Client: The target is a Cys-tRNA(Pro)/Cys-tRNA(Cys) deacylase from Chloroflexota: MPPSKPPAVRLLEARKVPHRLIRFDPAIRSAVDVAREAGVEPARVLKTLVLEPEPPQRKPVLLMVPATIEVDLKQLAAVLGLKRLRMARHADAERMTGLEVGGISALALAGKGFPALVDAAALRHATVFVSAGVRGADIELAPADLVAVTGARAVDLRPGTSAE

My starting nanobody, numbered sequentially along the chain, is: QVQLQESGGGLVQAGGSLRLSCAASGSIFSIYAMGWYRQAPGKQRELVAAIFSNGETNYANSVKGRFTISRDNAANTVYLQMNSLKPEDTAVYYCNVIARTSRFGSKVYWGQGTQVTVSS

Folding the sequences together gives this model.
Amino acid sequence: MPPSKPPAVRLLEARKVPHRLIRFDPAIRSAVDVAREAGVEPARVLKTLVLEPEPPQRKPVLLMVPATIEVDLKQLAAVLGLKRLRMARHADAERMTGLEVGGISALALAGKGFPALVDAAALRHATVFVSAGVRGADIELAPADLVAVTGARAVDLRPGTSAE
Amino acid sequence: QVQLQESGGGLVQAGGSLRLSCAASGSIFSIYAMGWYRQAPGKQRELVAAIFSNGETNYANSVKGRFTISRDNAANTVYLQMNSLKPEDTAVYYCNVIARTSRFGSKVYWGQGTQVTVSS
């Protein structure tokens, strides 16, 4: 049976956003391994983290970062004017997004009220890869289109850097 | 609300040069990046060049060494100097601006586009 169209592809086609769908073994769960499978620089493959802010927000915050980056959540919270941020547990992330961990996608969640952030360094590439909303599928697209669809704020995640 | 006005497109022979301009106006809180994209008939829009608020630049491989992006911060204007033009550079060129709109939000603004036609 042909696999169903991933949620993000449906949205991008409806909005006529240039993109390319990449499929890979759905058992591959890490963005670094996706980069290896696709033969692309790991810095161009973004993982999506589901963050729970304090004070509480109506929705968790989605953060898109390169596969190679560990995020200082204290620094990010300070940049955003929040008391703290924490990583949502897998079960909570799935419940709050309706997507499986390993397939969580800011593109698939566009328009559903999730605040989104993207590592500013990702915007320096001609294209980036993000989950299509299911395990085993990524979407390649221009970073400006990623921002346009998700509304994501670019944040500088280098140590000691402030937001503008 | 940001408004973009492109200019500088036109018809030029291969090997020639053009300079595109795009002026951003309106209430601009914070511009992160300005850039140029192009779309040829029957093809998807593609990145040509971008310049970031810190001055860093990015170019598509197909234009490196021939095109130069620059920005006048005081005028919120981005330029694309296009040298050694080839017929394959024929496209509508769009400028864009990525600007912060809130604590969690950014928005991308697009110009209406300017036609560049390179004859052989």
């Amino acid at each position: 049976m042909p696999p169903s169209k991933p949620p993000a592809v449906r949205l991008l086609e409806a909005r006529k956003v240039p993109h390319r769908l990449i499929r890979f073994d759905p058992a591959i769960r890490s963005a670094v391994d996706v980069a290896r499978e696709a033969g692309v620089e790991p810095a161009r493959v973004l993982k999506t983290l589901v963050l729970e802010p304090e004070p509480p927000q109506r929705k968790p915050v989605l953060l898109m970062v390169p596969a190679t980056i560990e995020v200082d959540l204290k620094q990010l919270a300070a940049v955003l004017g929040l008391k703290r941020l924490r990583m949502a547990r897998h079960a909570d992330a799935e419940r709050m997004t309706g997507l499986e961990v390993g397939g969580i996608s800011a593109l698939a969640l566009a328009g559903k009220g999730f605040p989104a952030l993207v590592d500013a360094a990702a915007l320096r590439h001609a294209t980036v890869f993000v989950s299509a909303g299911v395990r085993g599928a990524d979407i390649e697209l221009a970073p400006a289109d990623l921002v346009a669809v998700t509304g994501a704020r670019a944040v500088d995640l280098r140590p000691g850097t402030s937001a503008e | 609300q940001v408004q973009l006005q492109e200019s500088g497109g036109g018809l030029v022979q291969a090997g020639g040069s053009l300079r595109l301009s795009c002026a951003a106006s309106g209430s601009i809180f914070s511009i992160y990046a300005m850039g140029w994209y192009r779309q040829a008939p029957g093809k998807q829009r593609e990145l040509v060049a971008a310049i970031f608020s810190n001055g860093e630049t990015n170019y598509a491989n197909s234009v490196k060494g021939r095109f130069t992006i620059s920005r006048d911060n005081a005028a919120n204007t981005v330029y694309l100097q296009m040298n050694s033009l080839k017929p394959e550079d024929t496209a509508v060129y769009y400028c864009n601006v990525i600007a912060r709109t809130s604590r969690f939000g950014s928005k991308v603004y697009w110009g209406q586009g300017t036609q560049v036609t390179v004859s052989s």

Where does it sit?

Consultant: On the target's helix residues Leu123, Arg124, Ala144, Val147 and Ala148, the loop and strand from Gly151 to Ala154, and a hydrophobic patch around Leu80 and Pro115. All structures and binding effects here are computed, not measured.

Client: Does the F52Y variant gain or lose affinity?

Consultant: It loses predicted affinity. Phe52 in CDR2 packs against the target's Leu123 and Arg124. Tyrosine keeps that packing and adds a hydrogen bond to the Leu123 backbone, so the contacts don't explain the loss. The starting design remains the baseline.

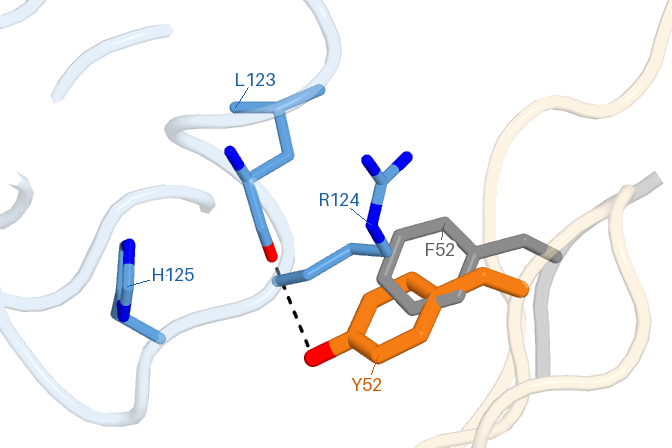
F52Y beside target Leu123, Arg124 and His125, with the old side chain gray, the new one orange and the target's residues blue. In every panel, a dashed line is a polar contact in that particular model; a bond that most other predictions lack is treated as absent in the text.

Client: Which way does binding move with I98D+S102Y+F104L+S106T?

Consultant: Sharply downward in the prediction. All four are in CDR3. Before mutation, Ile98 rests on target Ala144, Ser102 grazes Arg153, Phe104 packs against Leu80 and Pro115, and Ser106 hydrogen-bonds to the backbone of Gly151 and Ala152. The variant has no reliable placement. A charge at a hydrophobic contact could be costly, but no single mutation can be blamed.

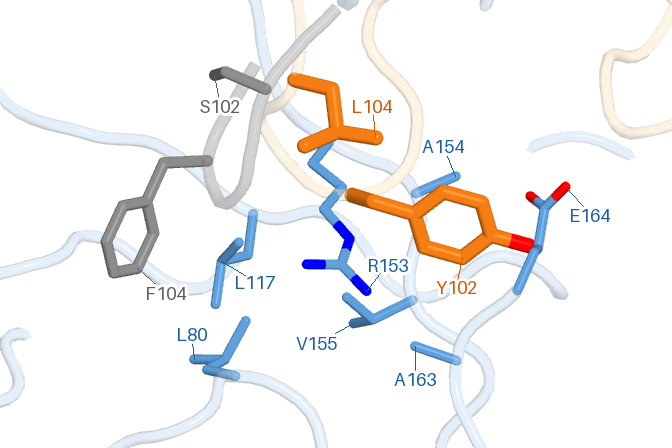
F104L and S102Y laid onto the earlier design's pose, near target Leu80, Leu117, Arg153 and Ala154.

Client: Is F104I worse at binding than the baseline?

Consultant: Yes, predicted to be far worse. Phe104 lies against the target's Leu80 and Pro115, and with isoleucine the nanobody finds no dependable pose. Both side chains are hydrophobic, so the ring's reach or flat shape probably matters.

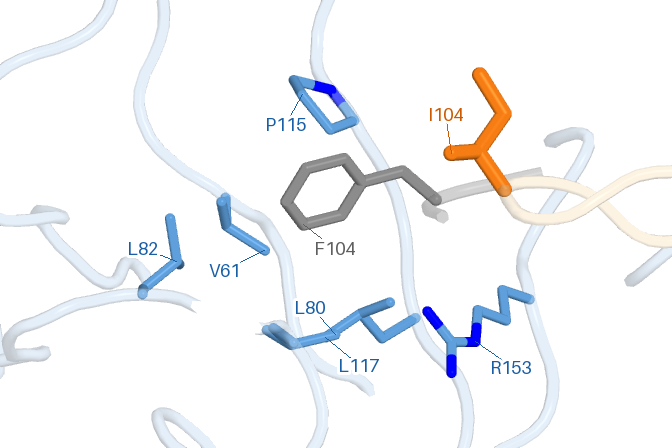
F104I among target Val61, Leu80, Leu82, Pro115, Leu117 and Arg153.

Client: Is G105R an upgrade?

Consultant: Yes, a predicted upgrade, and it becomes the baseline. This CDR3 position only brushes the target's Gly151 and Arg153, before and after, so contacts offer no explanation. Replacing a flexible glycine may steady the loop.

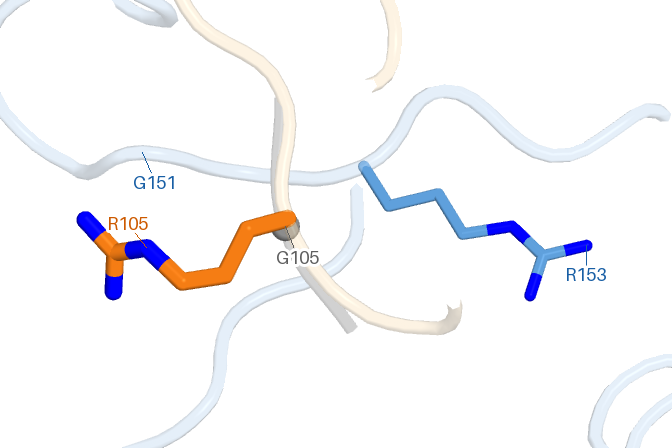
G105R next to target Gly151 and Arg153.

Client: With Y32D, is binding tightened or loosened?

Consultant: Loosened, by the look of the model, so the baseline stays. Tyr32 in CDR1 packs against target Ala120, Leu123 and Ala154 and hydrogen-bonds to Arg124. The shorter aspartate keeps only Ala154. The nanobody's Arg45 also leaves target Pro18, and its Ser106 loses the bond to Ala152. In this setting, aspartate seems to offer nothing in exchange for the ring.

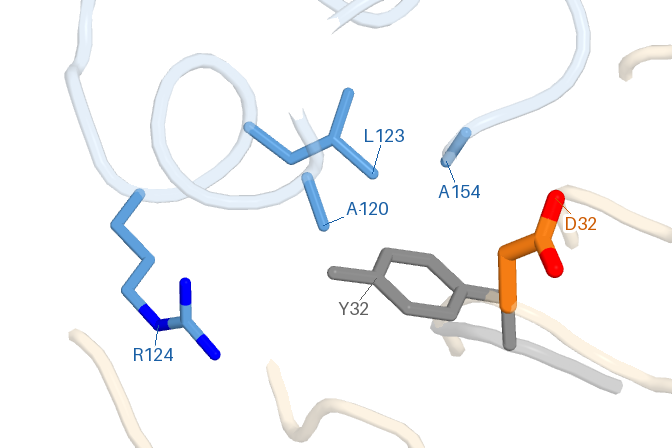
Y32D with target Ala120, Leu123, Arg124 and Ala154.

Client: Does F29S+Y32D+R105G+S106A gain or lose affinity?

Consultant: Neither; predicted affinity is about unchanged, and the baseline keeps Arg105. Position 29 in CDR1 has no lasting contact either way, Asp32 only skims target Ala154, and position 105 stays peripheral. Ala106 keeps the backbone bond to Gly151 but loses the bond to Ala152. The nanobody's Arg103 takes over from Phe104 against Leu80. These contacts don't show why the combination holds up.

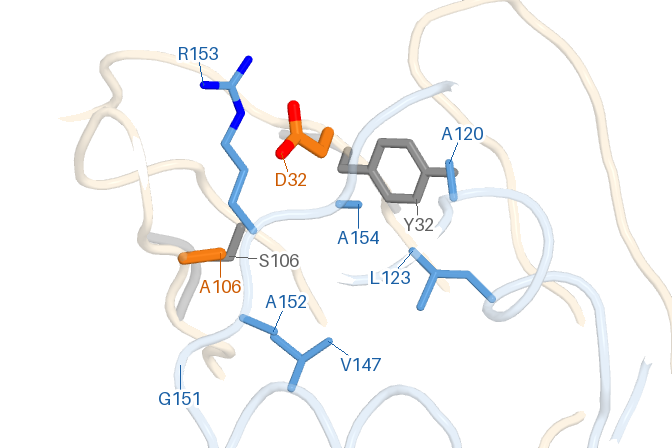
S106A and Y32D near target Ala120, Leu123 and Gly151 through Ala154.

Client: Which way does binding move with S106A alone?

Consultant: Steeply downward, as computed, with no trustworthy pose. Ser106 bonds to the target's backbone at Gly151 and Ala152, and alanine lacks its hydroxyl. That may help hold CDR3 in this baseline, but the previous variant tolerates alanine, so the need evidently depends on the surrounding sequence.

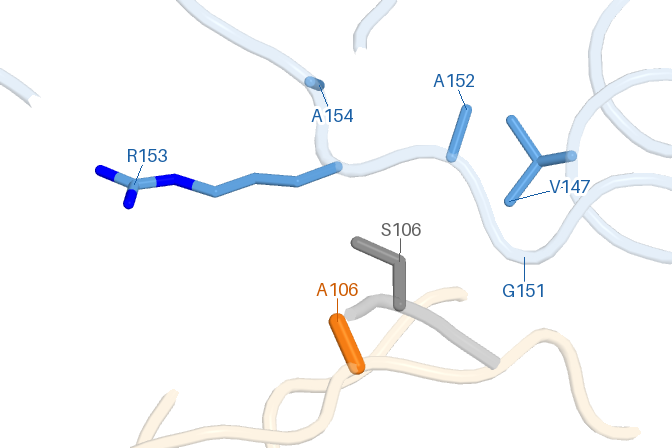
S106A laid onto the earlier design's pose, beside target Val147 and Gly151 through Ala154.

Client: Is V108L worse than the baseline?

Consultant: Yes, much worse in the prediction. Val108 in CDR3 fits against the target's helix at Val147 and Ala148, while the leucine variant has no convincing pose. The longer side chain probably crowds a shallow contact.

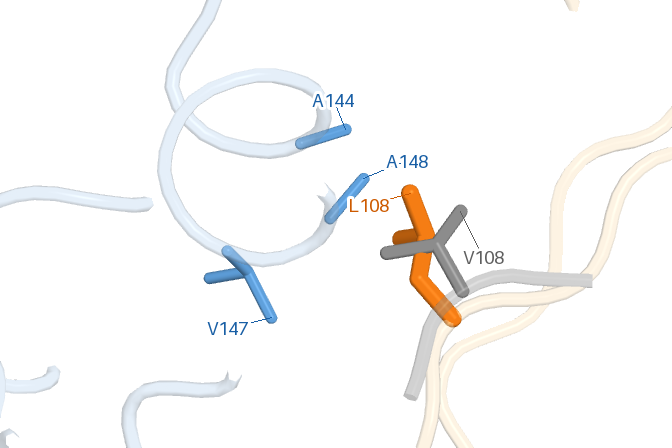
V108L laid onto the earlier design's pose, against target Ala144, Val147 and Ala148.

Client: Is F104I an upgrade now that Arg105 is present?

Consultant: No, a large predicted downgrade. Phe104 packs on target Leu80, whereas isoleucine loses that contact and just grazes Arg153. The nanobody's Ser106 gains a bond to the Ala154 backbone, apparently too little to compensate. Isoleucine seems a poor substitute for the ring in either background.

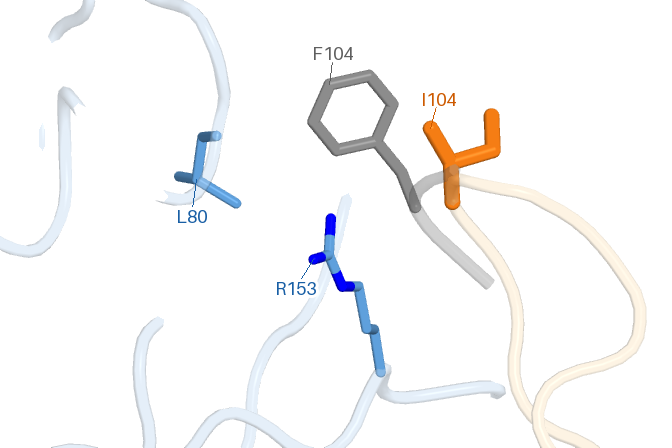
F104I with target Leu80 and Arg153.

Client: Does E56D tighten or loosen binding?

Consultant: Seemingly neither, going by the model, so Glu56 stays. Both acids at this CDR2 position form a salt bridge with the target's Arg124. Aspartate also packs against it, and framework Tyr37 picks up target Ala144. With the charge pairing preserved, side-chain length appears to matter little.

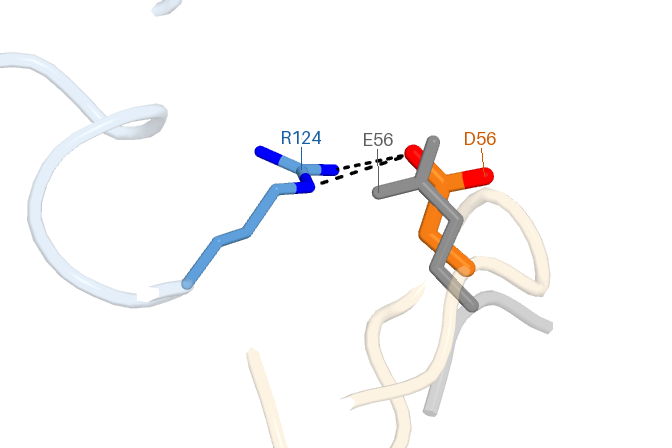
E56D beside target Arg124.

Client: Does F52V+N54T+R103I+F104W gain or lose affinity?

Consultant: It gains a great deal of predicted affinity, and all four mutations enter the baseline. Where Phe104 packs only on target Leu80, tryptophan spreads across Val61, Leu80, Leu82, Pro115 and Leu117, a hydrophobic pocket suited to a broad ring. Val52 keeps the packing on Leu123 and Arg124. In CDR2, Asn54 hardly reaches Arg124, while Thr54 packs on Asp156 and Arg158, with a backbone bond to the latter. Ile103 keeps the backbone bond to target Arg153 and removes a positive charge near it.

Elsewhere, the nanobody's Tyr32, Ala33 and Ala50 gain packing on Arg153, Leu123 and Arg124 respectively, while its framework Gln44 and Arg45 let go of the target. The credit belongs to the set, since no mutation is isolated.

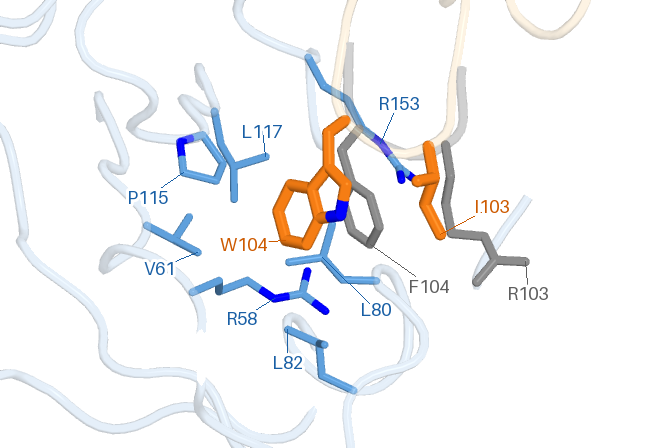
F104W and R103I with target Val61, Leu80, Leu82, Pro115, Leu117 and Arg153.

Client: Which way does Y32D move binding on this baseline?

Consultant: Upward: predicted binding improves, and Asp32 is carried forward. Here Tyr32 hydrogen-bonds to target Arg153 and packs on Arg153 and Ala154, no longer on Ala120 and Leu123. Aspartate keeps the Ala154 packing and bonds to its backbone. The nanobody's Val52 gains Ala120, although Thr54 loses its bond to Arg158, Ser106 its bond to Ala152, and Ile98 its contact with Leu123. The reversal from the earlier result may arise because the ring now has less to lose and aspartate finds a backbone partner.

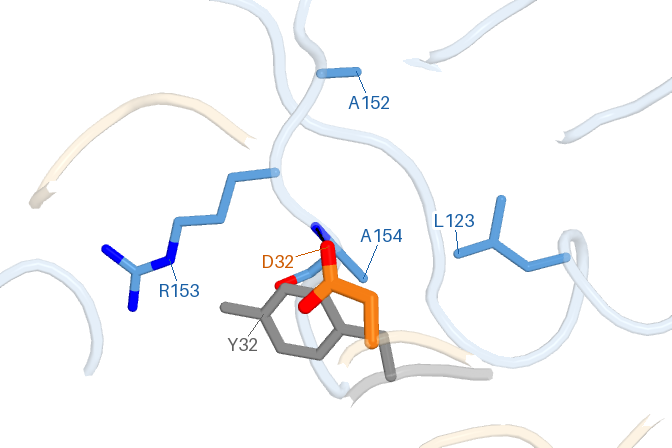
Y32D near target Leu123, Ala152, Arg153 and Ala154.

Client: Is A50Y+I103Q+S106D+V108N worse than the baseline?

Consultant: Yes, far worse by prediction. Position 50 trades target Arg124 for Leu123. Gln103 adds a bond to the Leu80 backbone. Asp106 adds packing on Ala152 and Arg153 and bonds to the Ala154 backbone, while the nanobody's Asp32 loses its own bond there. Asn108 bonds to Ala144 but gives up valine's packing on Val147 and Ala148. New polar bonds may not repay lost hydrophobic contact, though the individual effects can't be separated.

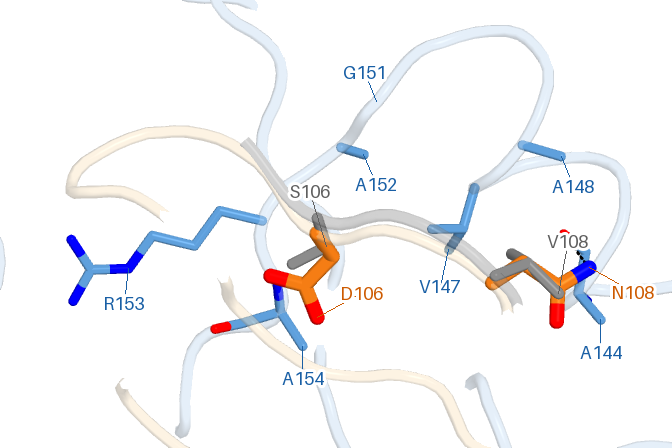
S106D and V108N along target Ala144, Val147, Ala148 and Gly151 through Ala154.

Client: Is R105K an upgrade?

Consultant: No, more of a sidegrade in the model, so Arg105 stays. Arginine lightly touches the target's Thr150 and Gly151, and lysine only Gly151. Either long, positive side chain seems acceptable at this edge.

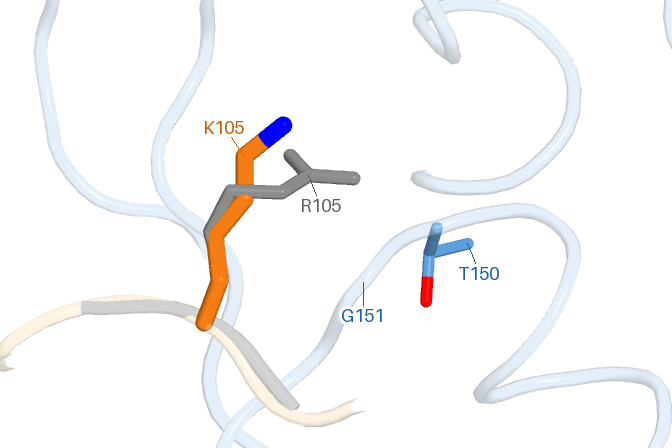
R105K beside target Thr150 and Gly151.

Client: With D32E+T54L+N58Y+R100K, is binding tightened or loosened?

Consultant: Greatly loosened, by the look of the prediction, so none is kept. Glu32 preserves aspartate's contacts with target Ala154. Leu54 loses threonine's packing on Asp156 and Arg158. Tyr58 in CDR2 rests on Ala126, giving up asparagine's packing and backbone bond at Arg124. Lys100 in CDR3 stops packing on Arg153 but remains near its like charge. The nanobody's Arg45 and Glu56 gain salt bridges, yet the weakened CDR2 contacts may outweigh them. Blame can't be assigned to one mutation.

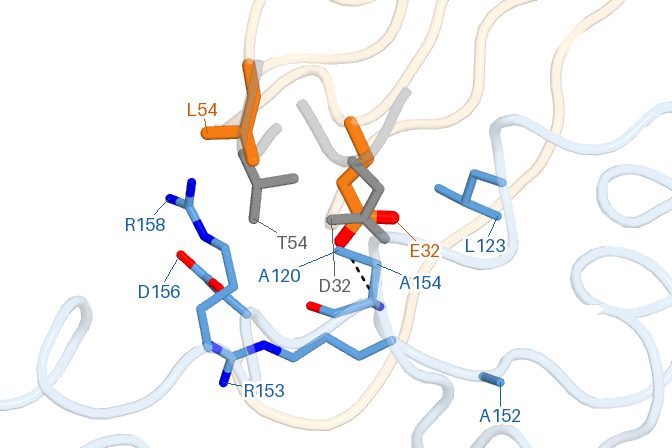
D32E and T54L near target Leu123, Arg153, Ala154, Asp156 and Arg158.

Client: Does W104Y gain or lose affinity?

Consultant: Neither; expected affinity is about the same, and Trp104 stays. Tyrosine gives up the broad pocket packing and only brushes target Leu80, Leu82, Ala116, Gly151 and Arg153. The contacts don't explain the tie, which cautions against crediting the earlier gain to pocket filling alone.

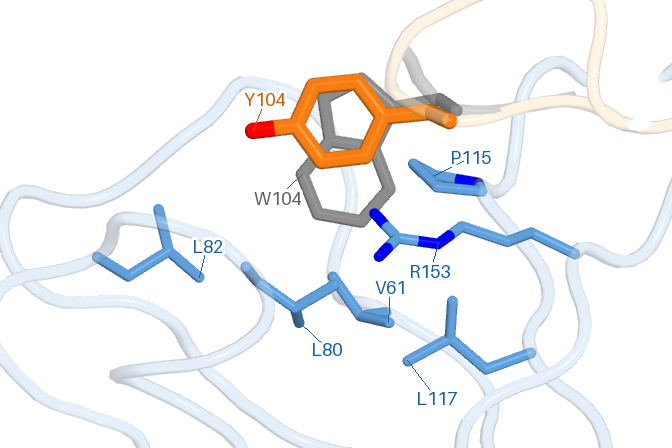
W104Y among target Val61, Leu80, Leu82, Pro115, Leu117 and Arg153.

Client: Which design is best overall?

Consultant: The one carrying Y32D+F52V+N54T+R103I+F104W+G105R, predicted to bind far better than the start, with a confidently modelled interface: QVQLQESGGGLVQAGGSLRLSCAASGSIFSIDAMGWYRQAPGKQRELVAAIVSTGETNYANSVKGRFTISRDNAANTVYLQMNSLKPEDTAVYYCNVIARTSIWRSKVYWGQGTQVTVSS

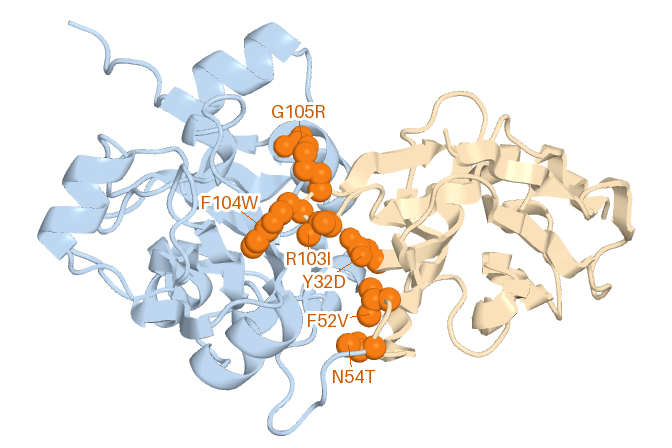
The final complex, with the target pale blue, the nanobody pale orange and the side chains that differ from the start as orange spheres.

Client: What does this target want from a binder?

Consultant: The predictions favor an aromatic side chain at nanobody position 104, facing the target's Leu80 pocket, and hydrophobic Ile98 and compact Val108 against the Ala144 to Ala148 helix. Positions 103 and 106 hold the target's Arg153 and Gly151 through backbone bonds, with serine the safest choice at 106. At 105, arginine or lysine serves.

In CDR2, they favor Val52 and Asn58 around target Leu123 and Arg124, and Thr54 by Asp156 and Arg158, though the evidence comes from combined mutations. Either acid works at 56. Asp32 helps only in the background where it bonds to the target's Ala154 backbone.

They argue against isoleucine at 104, leucine at 108 and tyrosine at 52, and more tentatively against trading hydrophobic packing for polar bonds. A mutation's predicted value can reverse when the rest of the interface changes.